Antibody variants against a Rathayibacter ArsR/SmtB family transcription factor

The site on this ArsR/SmtB family transcription factor posed a problem of mixed chemistry: basic, acidic and nonpolar side chains lay close together across its helices and loops, and one antibody Fv had to accommodate them all. Every structure and effect described here was computed by a predictive model, not measured.

Target sequence: MTSEPGTPDVPALPPEVLLTQAVLAKKNGEVIRALWGETGMYFGDLKRSVDMTDASLSRCLSTLESAGIVRVSTHLPPGGRRGVSVMYSIDTERFDEVLNGFTLWIKSNHTP

Starting Fv: VH: EVQLVESGGGLVQPGGSLRLSCAASGFTLSKYVMHWVRQAPGKGLEWVASISLSTDRSYYADSVKGRFTISADTSKNTAYLQMNSLRAEDTAVYYCARDLNGDGLEYWGQGTLVTVSS VL: DIQMTQSPSSLSASVGDRVTITCRASQSIDDDLAWYQQKPGKAPKLLIYSADNLQSGVPSRFSGSRSGTDFTLTISSLQPEDFATYYCQQDKSEPLTFGQGTKVEIK

Predicted starting complex, target first:
Amino acid sequence: MTSEPGTPDVPALPPEVLLTQAVLAKKNGEVIRALWGETGMYFGDLKRSVDMTDASLSRCLSTLESAGIVRVSTHLPPGGRRGVSVMYSIDTERFDEVLNGFTLWIKSNHTP
Amino acid sequence: EVQLVESGGGLVQPGGSLRLSCAASGFTLSKYVMHWVRQAPGKGLEWVASISLSTDRSYYADSVKGRFTISADTSKNTAYLQMNSLRAEDTAVYYCARDLNGDGLEYWGQGTLVTVSS
Amino acid sequence: DIQMTQSPSSLSASVGDRVTITCRASQSIDDDLAWYQQKPGKAPKLLIYSADNLQSGVPSRFSGSRSGTDFTLTISSLQPEDFATYYCQQDKSEPLTFGQGTKVEIK
């Protein structure tokens, strides 16, 4: 029996699994590790700490911010020049929430 | 609809200068990483430069470092490639392209030809 | 810098043939590889990103795969419109680098 052209009809994974997979993907994990224990880092500092392109790093930070794992703060540079300095930091409580949610899903004897 | 239109190519003597423009429409240029990629006649693709305005960072191929400068003007939604000290080996079609957030170059212009010849 | 070695440099195939193009990275690039198609006189077109993800609007006969640092573009049943030159490109780190290209000719 051949599948239809285009996207296969596959059941979606539970939201807590999908969130954990996104957060813990290799590049995202590298960003989390680089930020861990830091009060905050600018993009350039973070770029020097990881092995990825600017475009990839920006994608990682956007994903982690959407998941609540990374917090973004903005402030004007000294002298009021063009551009805004963006600082990135880890919300460690949110990180624990994500992992705890996955852990509870793993331990449940529940069929979706 | 996303469009990229390159302009500013032409014939220039070795040692000369030229500025290429990449006019973007259908998106805000400052939210993406933009690239210049060139192709010499009958040859393959060569990445030249990239710019991210949101992080104020730019990168260059070794073959053009010190001679080319990538920039952008957000008010005109346009990226630029300033090419100085041009050489015969810079002869190519120059494309601008938008990065799909680290997932390849999704949108390309049609290219502008630069010929460096005495 | 990461070098991308693409093979073959050219090939001839008939409509309906299965075509395979290989690209090897000089070091680990994870899945950070894209494939492009370029027809004469036109800009390149993105086919595959992140090694095996089909770009929107690209026919399902195109697919990508990875084994370590070896990457493969496959056209399962070659069509007349697939006559073009194909490039791989790593986007793991700057500088971005392309393979030398593979010209596919329809016999």

Numbering is sequential along each chain. Binder residues are marked heavy or light, and unmarked residues belong to the target. Each variant was built on and compared with the reference, the best design up to that point.

Heavy T55F/heavy N101I/light K92M replaced residues that lay against F43, R59 and D51, respectively. In this variant, the predicted interaction with the target was greatly weakened. No reliable pose emerged, so the loss could not be traced to any one mutation.

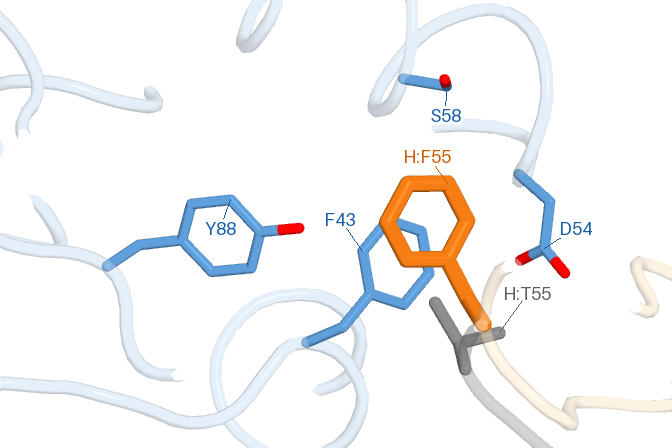
Heavy T55F near F43, D54, S58 and Y88, with the old side chain gray, the new one orange and target residues blue. These views use one predicted model apiece and draw its polar contacts as dashes; the discussion ignores those that don't recur across predictions.

Heavy N101Y/heavy G102V/light E94D changed the asparagine against R59, a glycine grazing A55 and S56, and a glutamate salt-bridged to K47. Predicted affinity went down. Light D94 kept the salt bridge, but the pose shifted and heavy Y59 lost its hydrogen bond to D54. The shorter acid or the bulkier CDR-H3 may have forced the move.

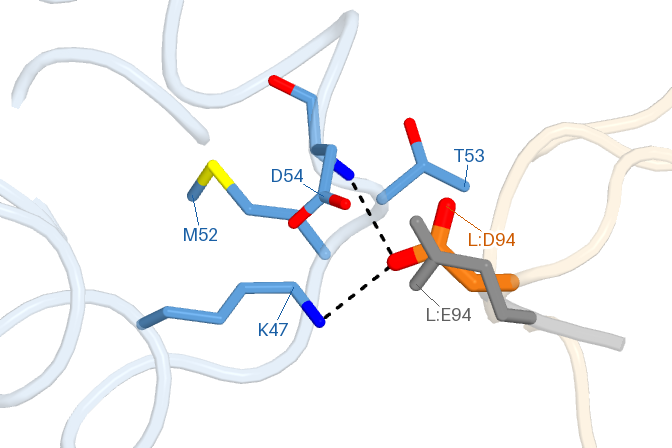
Light E94D with K47, M52, T53 and D54.

Heavy D99N/heavy N101Y/light D30W altered a marginal contact with A55, the packing on R59 and a salt bridge to K26. With these introduced, predicted affinity fell. Light W30 spread over K26, K27, E30 and M52, and heavy Y101 reached S58, but the added surface perhaps failed to repay the lost charge pair.

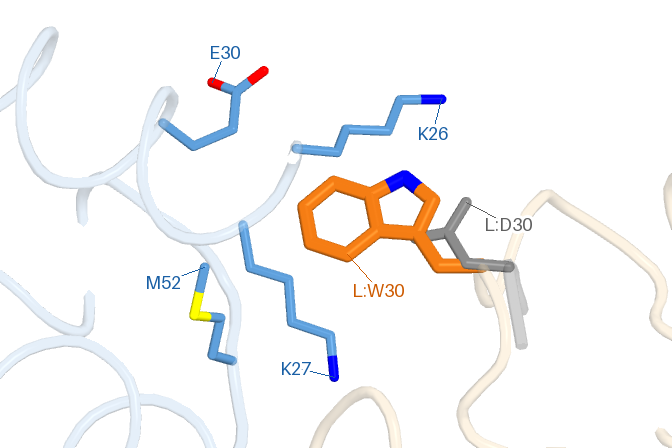
Light D30W with K26, K27, E30 and M52.

Heavy Y59N replaced a CDR-H2 tyrosine that packed on D54 and hydrogen-bonded to it and to K47. The predicted interaction was strengthened, and this variant became the reference. Asparagine kept only the hydrogen bond to D54, which suggested that a compact amide could serve that carboxylate with less crowding than a ring.

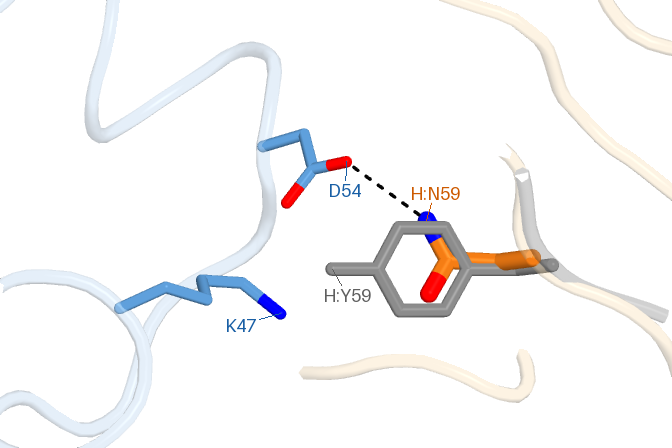
Heavy Y59N with K47 and D54.

In heavy T55Y/heavy R57W/light D91L, the original threonine touched F43, and the aspartate only brushed T53 and S56. The arginine lay on F43 and paired with D54, but sat close to the like charge of K47. Predicted affinity went up, and all three mutations were carried into a new reference.

In the shifted pose, heavy Y55 packed against F43, S58, L61, P78 and Y88 and hydrogen-bonded to E65 and the S62 backbone. Heavy W57 covered F43, D54 and A55 and hydrogen-bonded to S58, while light L91 remained peripheral. Aromatics with polar groups plausibly suited this partly nonpolar patch, although the variant did not separate the contributions.

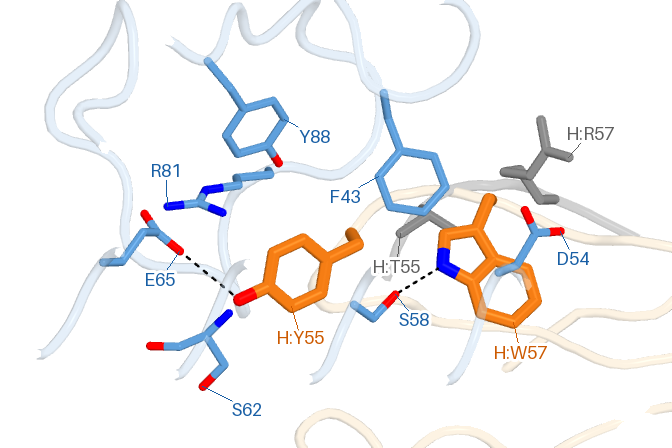
Heavy T55Y/heavy R57W with F43, D54, S58, S62, E65, R81 and Y88.

Light E94N neutralized the CDR-L3 glutamate that paired with K47, packed on T53 and bonded to the D54 backbone, close to that residue's negative charge. With it introduced, predicted affinity fell. Asparagine retained only a hydrogen bond to D54, so the salt bridge and packing were probably worth more than relief from the repulsion.

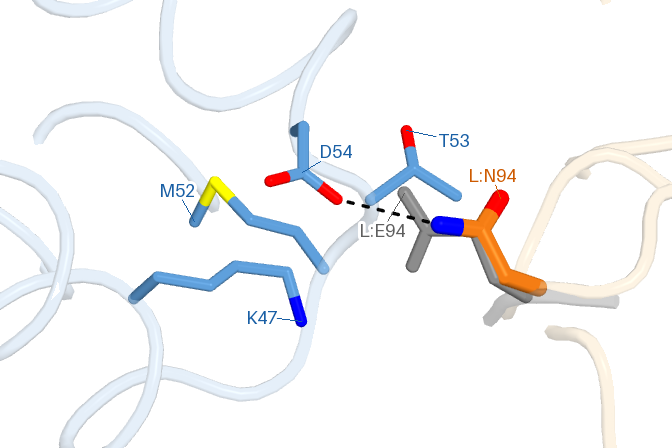
Light E94N with K47, M52, T53 and D54.

Heavy N59Y restored the original tyrosine in place of the asparagine bonded to D54. The predicted interaction was severely weakened, and the model could not place the Fv reliably. The starting design had accommodated this ring, so it may have become harder to fit beside heavy W57.

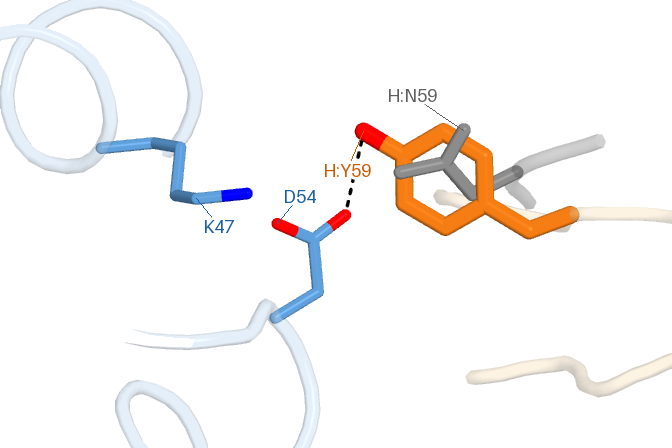
Heavy N59Y with K47 and D54.

Heavy D56S changed an aspartate at the fringe of R81, G83 and V84. Predicted affinity was essentially flat, and the reference was kept. Serine made no consistent contact, suggesting that the acid had contributed little. The salt bridge from heavy D103 to R59 also disappeared, with no clear cause.

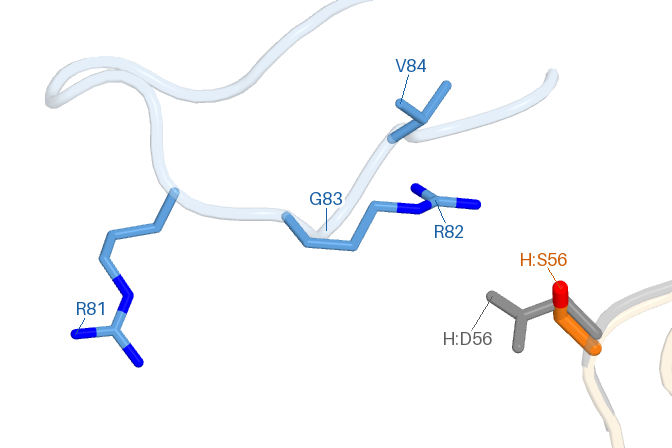
Heavy D56S with R81, R82, G83 and V84.

Heavy L53F/heavy S54I/heavy N59D replaced residues that contacted R82, P78 and D54, respectively. With these introduced, predicted affinity fell sharply. Heavy I54 stayed on P78, heavy F53 scarcely reached R82, and heavy W57 lost its hold on A55 and S58. Heavy D59 put a negative charge next to D54, a likely but unisolated cause.

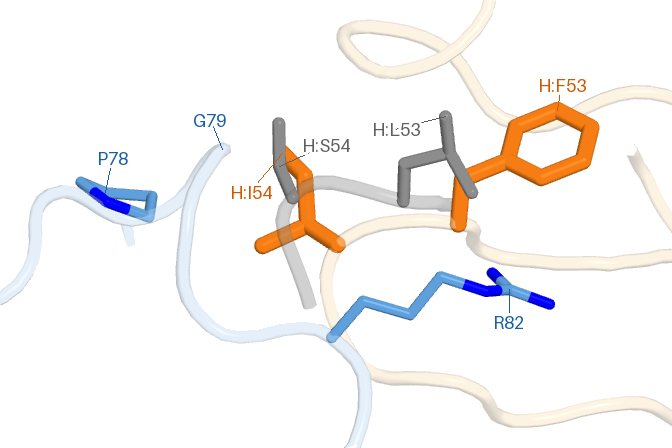
Heavy S54I/heavy L53F with P78, G79 and R82.

Heavy Y55V/heavy W57Q/light K92H removed both aromatics around F43 and a lysine salt-bridged to D51. The predicted interaction was greatly weakened. Valine touched only F43, glutamine only F43 and D54, and histidine hydrogen-bonded to D51 without the salt bridge. The loss of aromatic packing and the hydrogen bonds that came with it probably accounted for much of the drop.

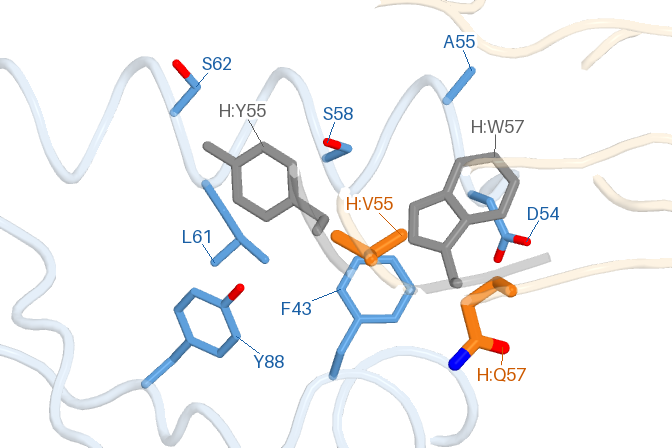
Heavy Y55V/heavy W57Q with F43, D54, A55, S58, L61, S62 and Y88.

Heavy D56F put a ring in place of the aspartate that skimmed R81, G83 and V84. Predicted affinity stayed about level, and the mutation was not kept. Phenylalanine found V86, while the heavy D103 salt bridge was again lost. Like the serine result, this pointed to a tolerant edge position.

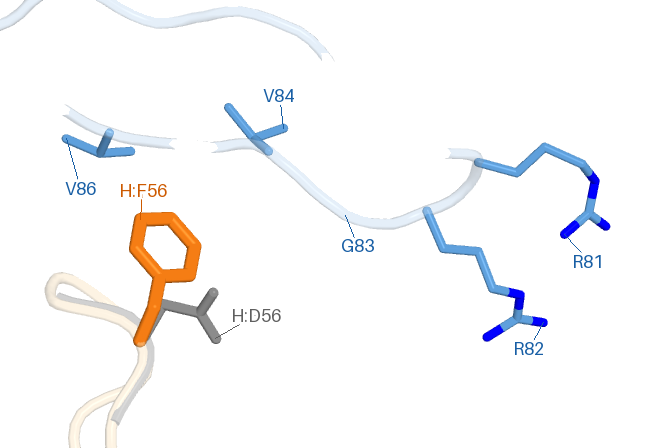
Heavy D56F with R81, R82, G83, V84 and V86.

Heavy Y55T/heavy D56G/heavy D103Q changed the tyrosine lodged among F43, L61 and Y88, its peripheral neighbor, and the CDR-H3 partner of R59. With these introduced, predicted affinity fell steeply, and no dependable pose remained. Losing the tyrosine was the likeliest cause, since other variants had tolerated changing heavy D56 and losing that salt bridge, though glycine could also have loosened the loop.

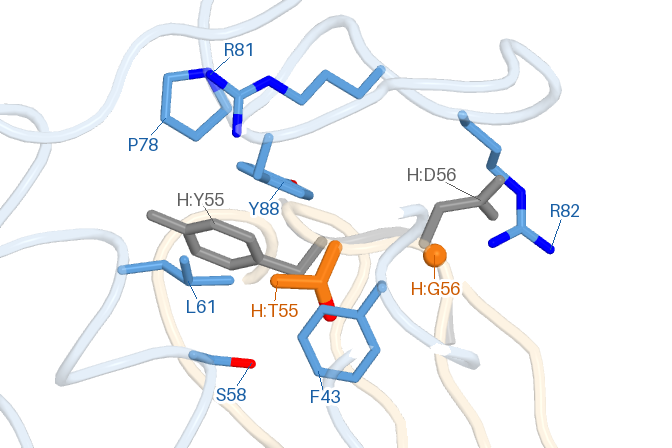
Heavy Y55T/heavy D56G, overlaid on the reference pose, with F43, S58, L61, P78, R81, R82 and Y88.

Heavy D103Y/light S93G/light L96I replaced the acid paired with R59 and two residues at the margin of T53. The predicted interaction was roughly preserved, and the reference stood. Tyrosine packed on R59 and hydrogen-bonded to it, apparently substituting for the charge pair, while the light chain positions stayed marginal.

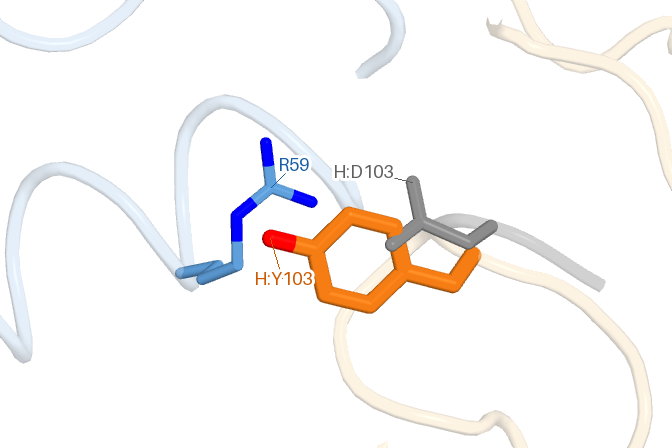
Heavy D103Y with R59.

Heavy W57D replaced the tryptophan that covered F43, D54 and A55 and bonded to S58. Predicted affinity went down. Aspartate gained a salt bridge to K47 but sat beside the negative D54 and no longer touched F43. The pose shifted, and heavy Y55 lost L61, S62 and Y88, suggesting that the tryptophan also helped seat the tyrosine.

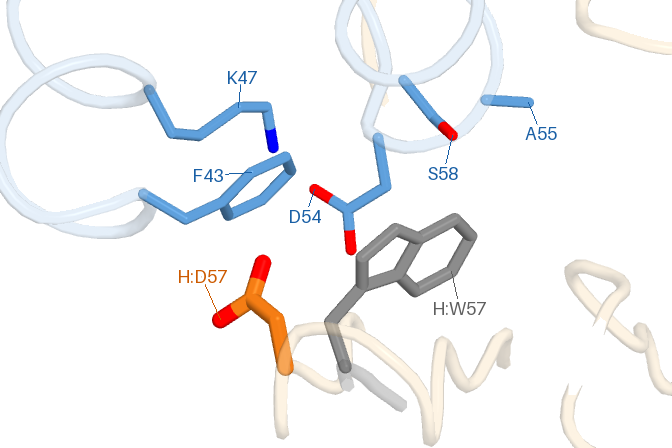
Heavy W57D with F43, K47, D54, A55 and S58.

Heavy S54Y enlarged a serine resting on P78. With it introduced, predicted affinity held about steady, and the reference was unchanged. Tyrosine packed on R81 instead, seemingly trading one loop contact for another, and the heavy D103 salt bridge dropped out.

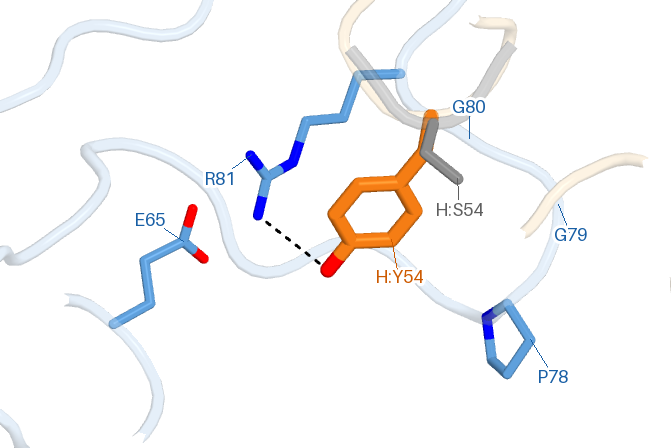
Heavy S54Y with E65, P78, G79, G80 and R81.

The best design overall was heavy T55Y/heavy R57W/heavy Y59N/light D91L. It had a confidently modelled interface and was predicted to bind far better than the starting Fv.

Final Fv: VH: EVQLVESGGGLVQPGGSLRLSCAASGFTLSKYVMHWVRQAPGKGLEWVASISLSYDWSNYADSVKGRFTISADTSKNTAYLQMNSLRAEDTAVYYCARDLNGDGLEYWGQGTLVTVSS VL: DIQMTQSPSSLSASVGDRVTITCRASQSIDDDLAWYQQKPGKAPKLLIYSADNLQSGVPSRFSGSRSGTDFTLTISSLQPEDFATYYCQQLKSEPLTFGQGTKVEIK

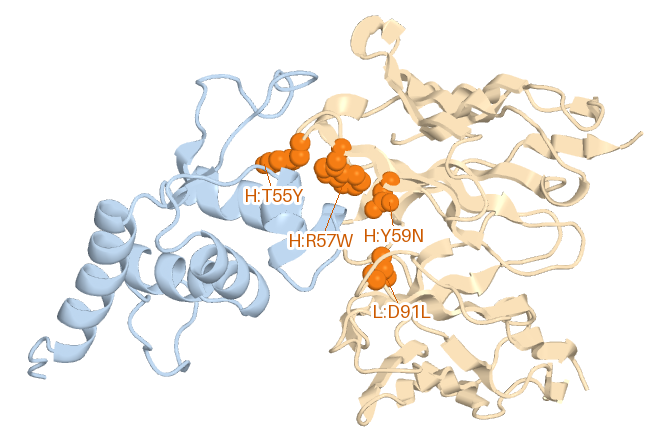
The final complex, with the target pale blue, the binder pale orange and side chains that differ from the start as orange spheres.

The predictions favored an interface centered on CDR-H2: tyrosine at heavy 55 and tryptophan at heavy 57 to pack around F43 and supply hydrogen bonds, with a small neutral amide at heavy 59 facing D54. They also favored glutamate at light 94 opposite K47. The best design kept light D30, light D32 and light K92 paired with K26, K27 and D51, though none of these was tested alone. Heavy 54, 56 and 103 accepted substitutions without predicted gain. The changes to avoid, on these predictions, were shrinking either aromatic, restoring tyrosine at heavy 59, neutralizing light 94, and placing an acid beside D54 at heavy 57 or, less certainly, heavy 59.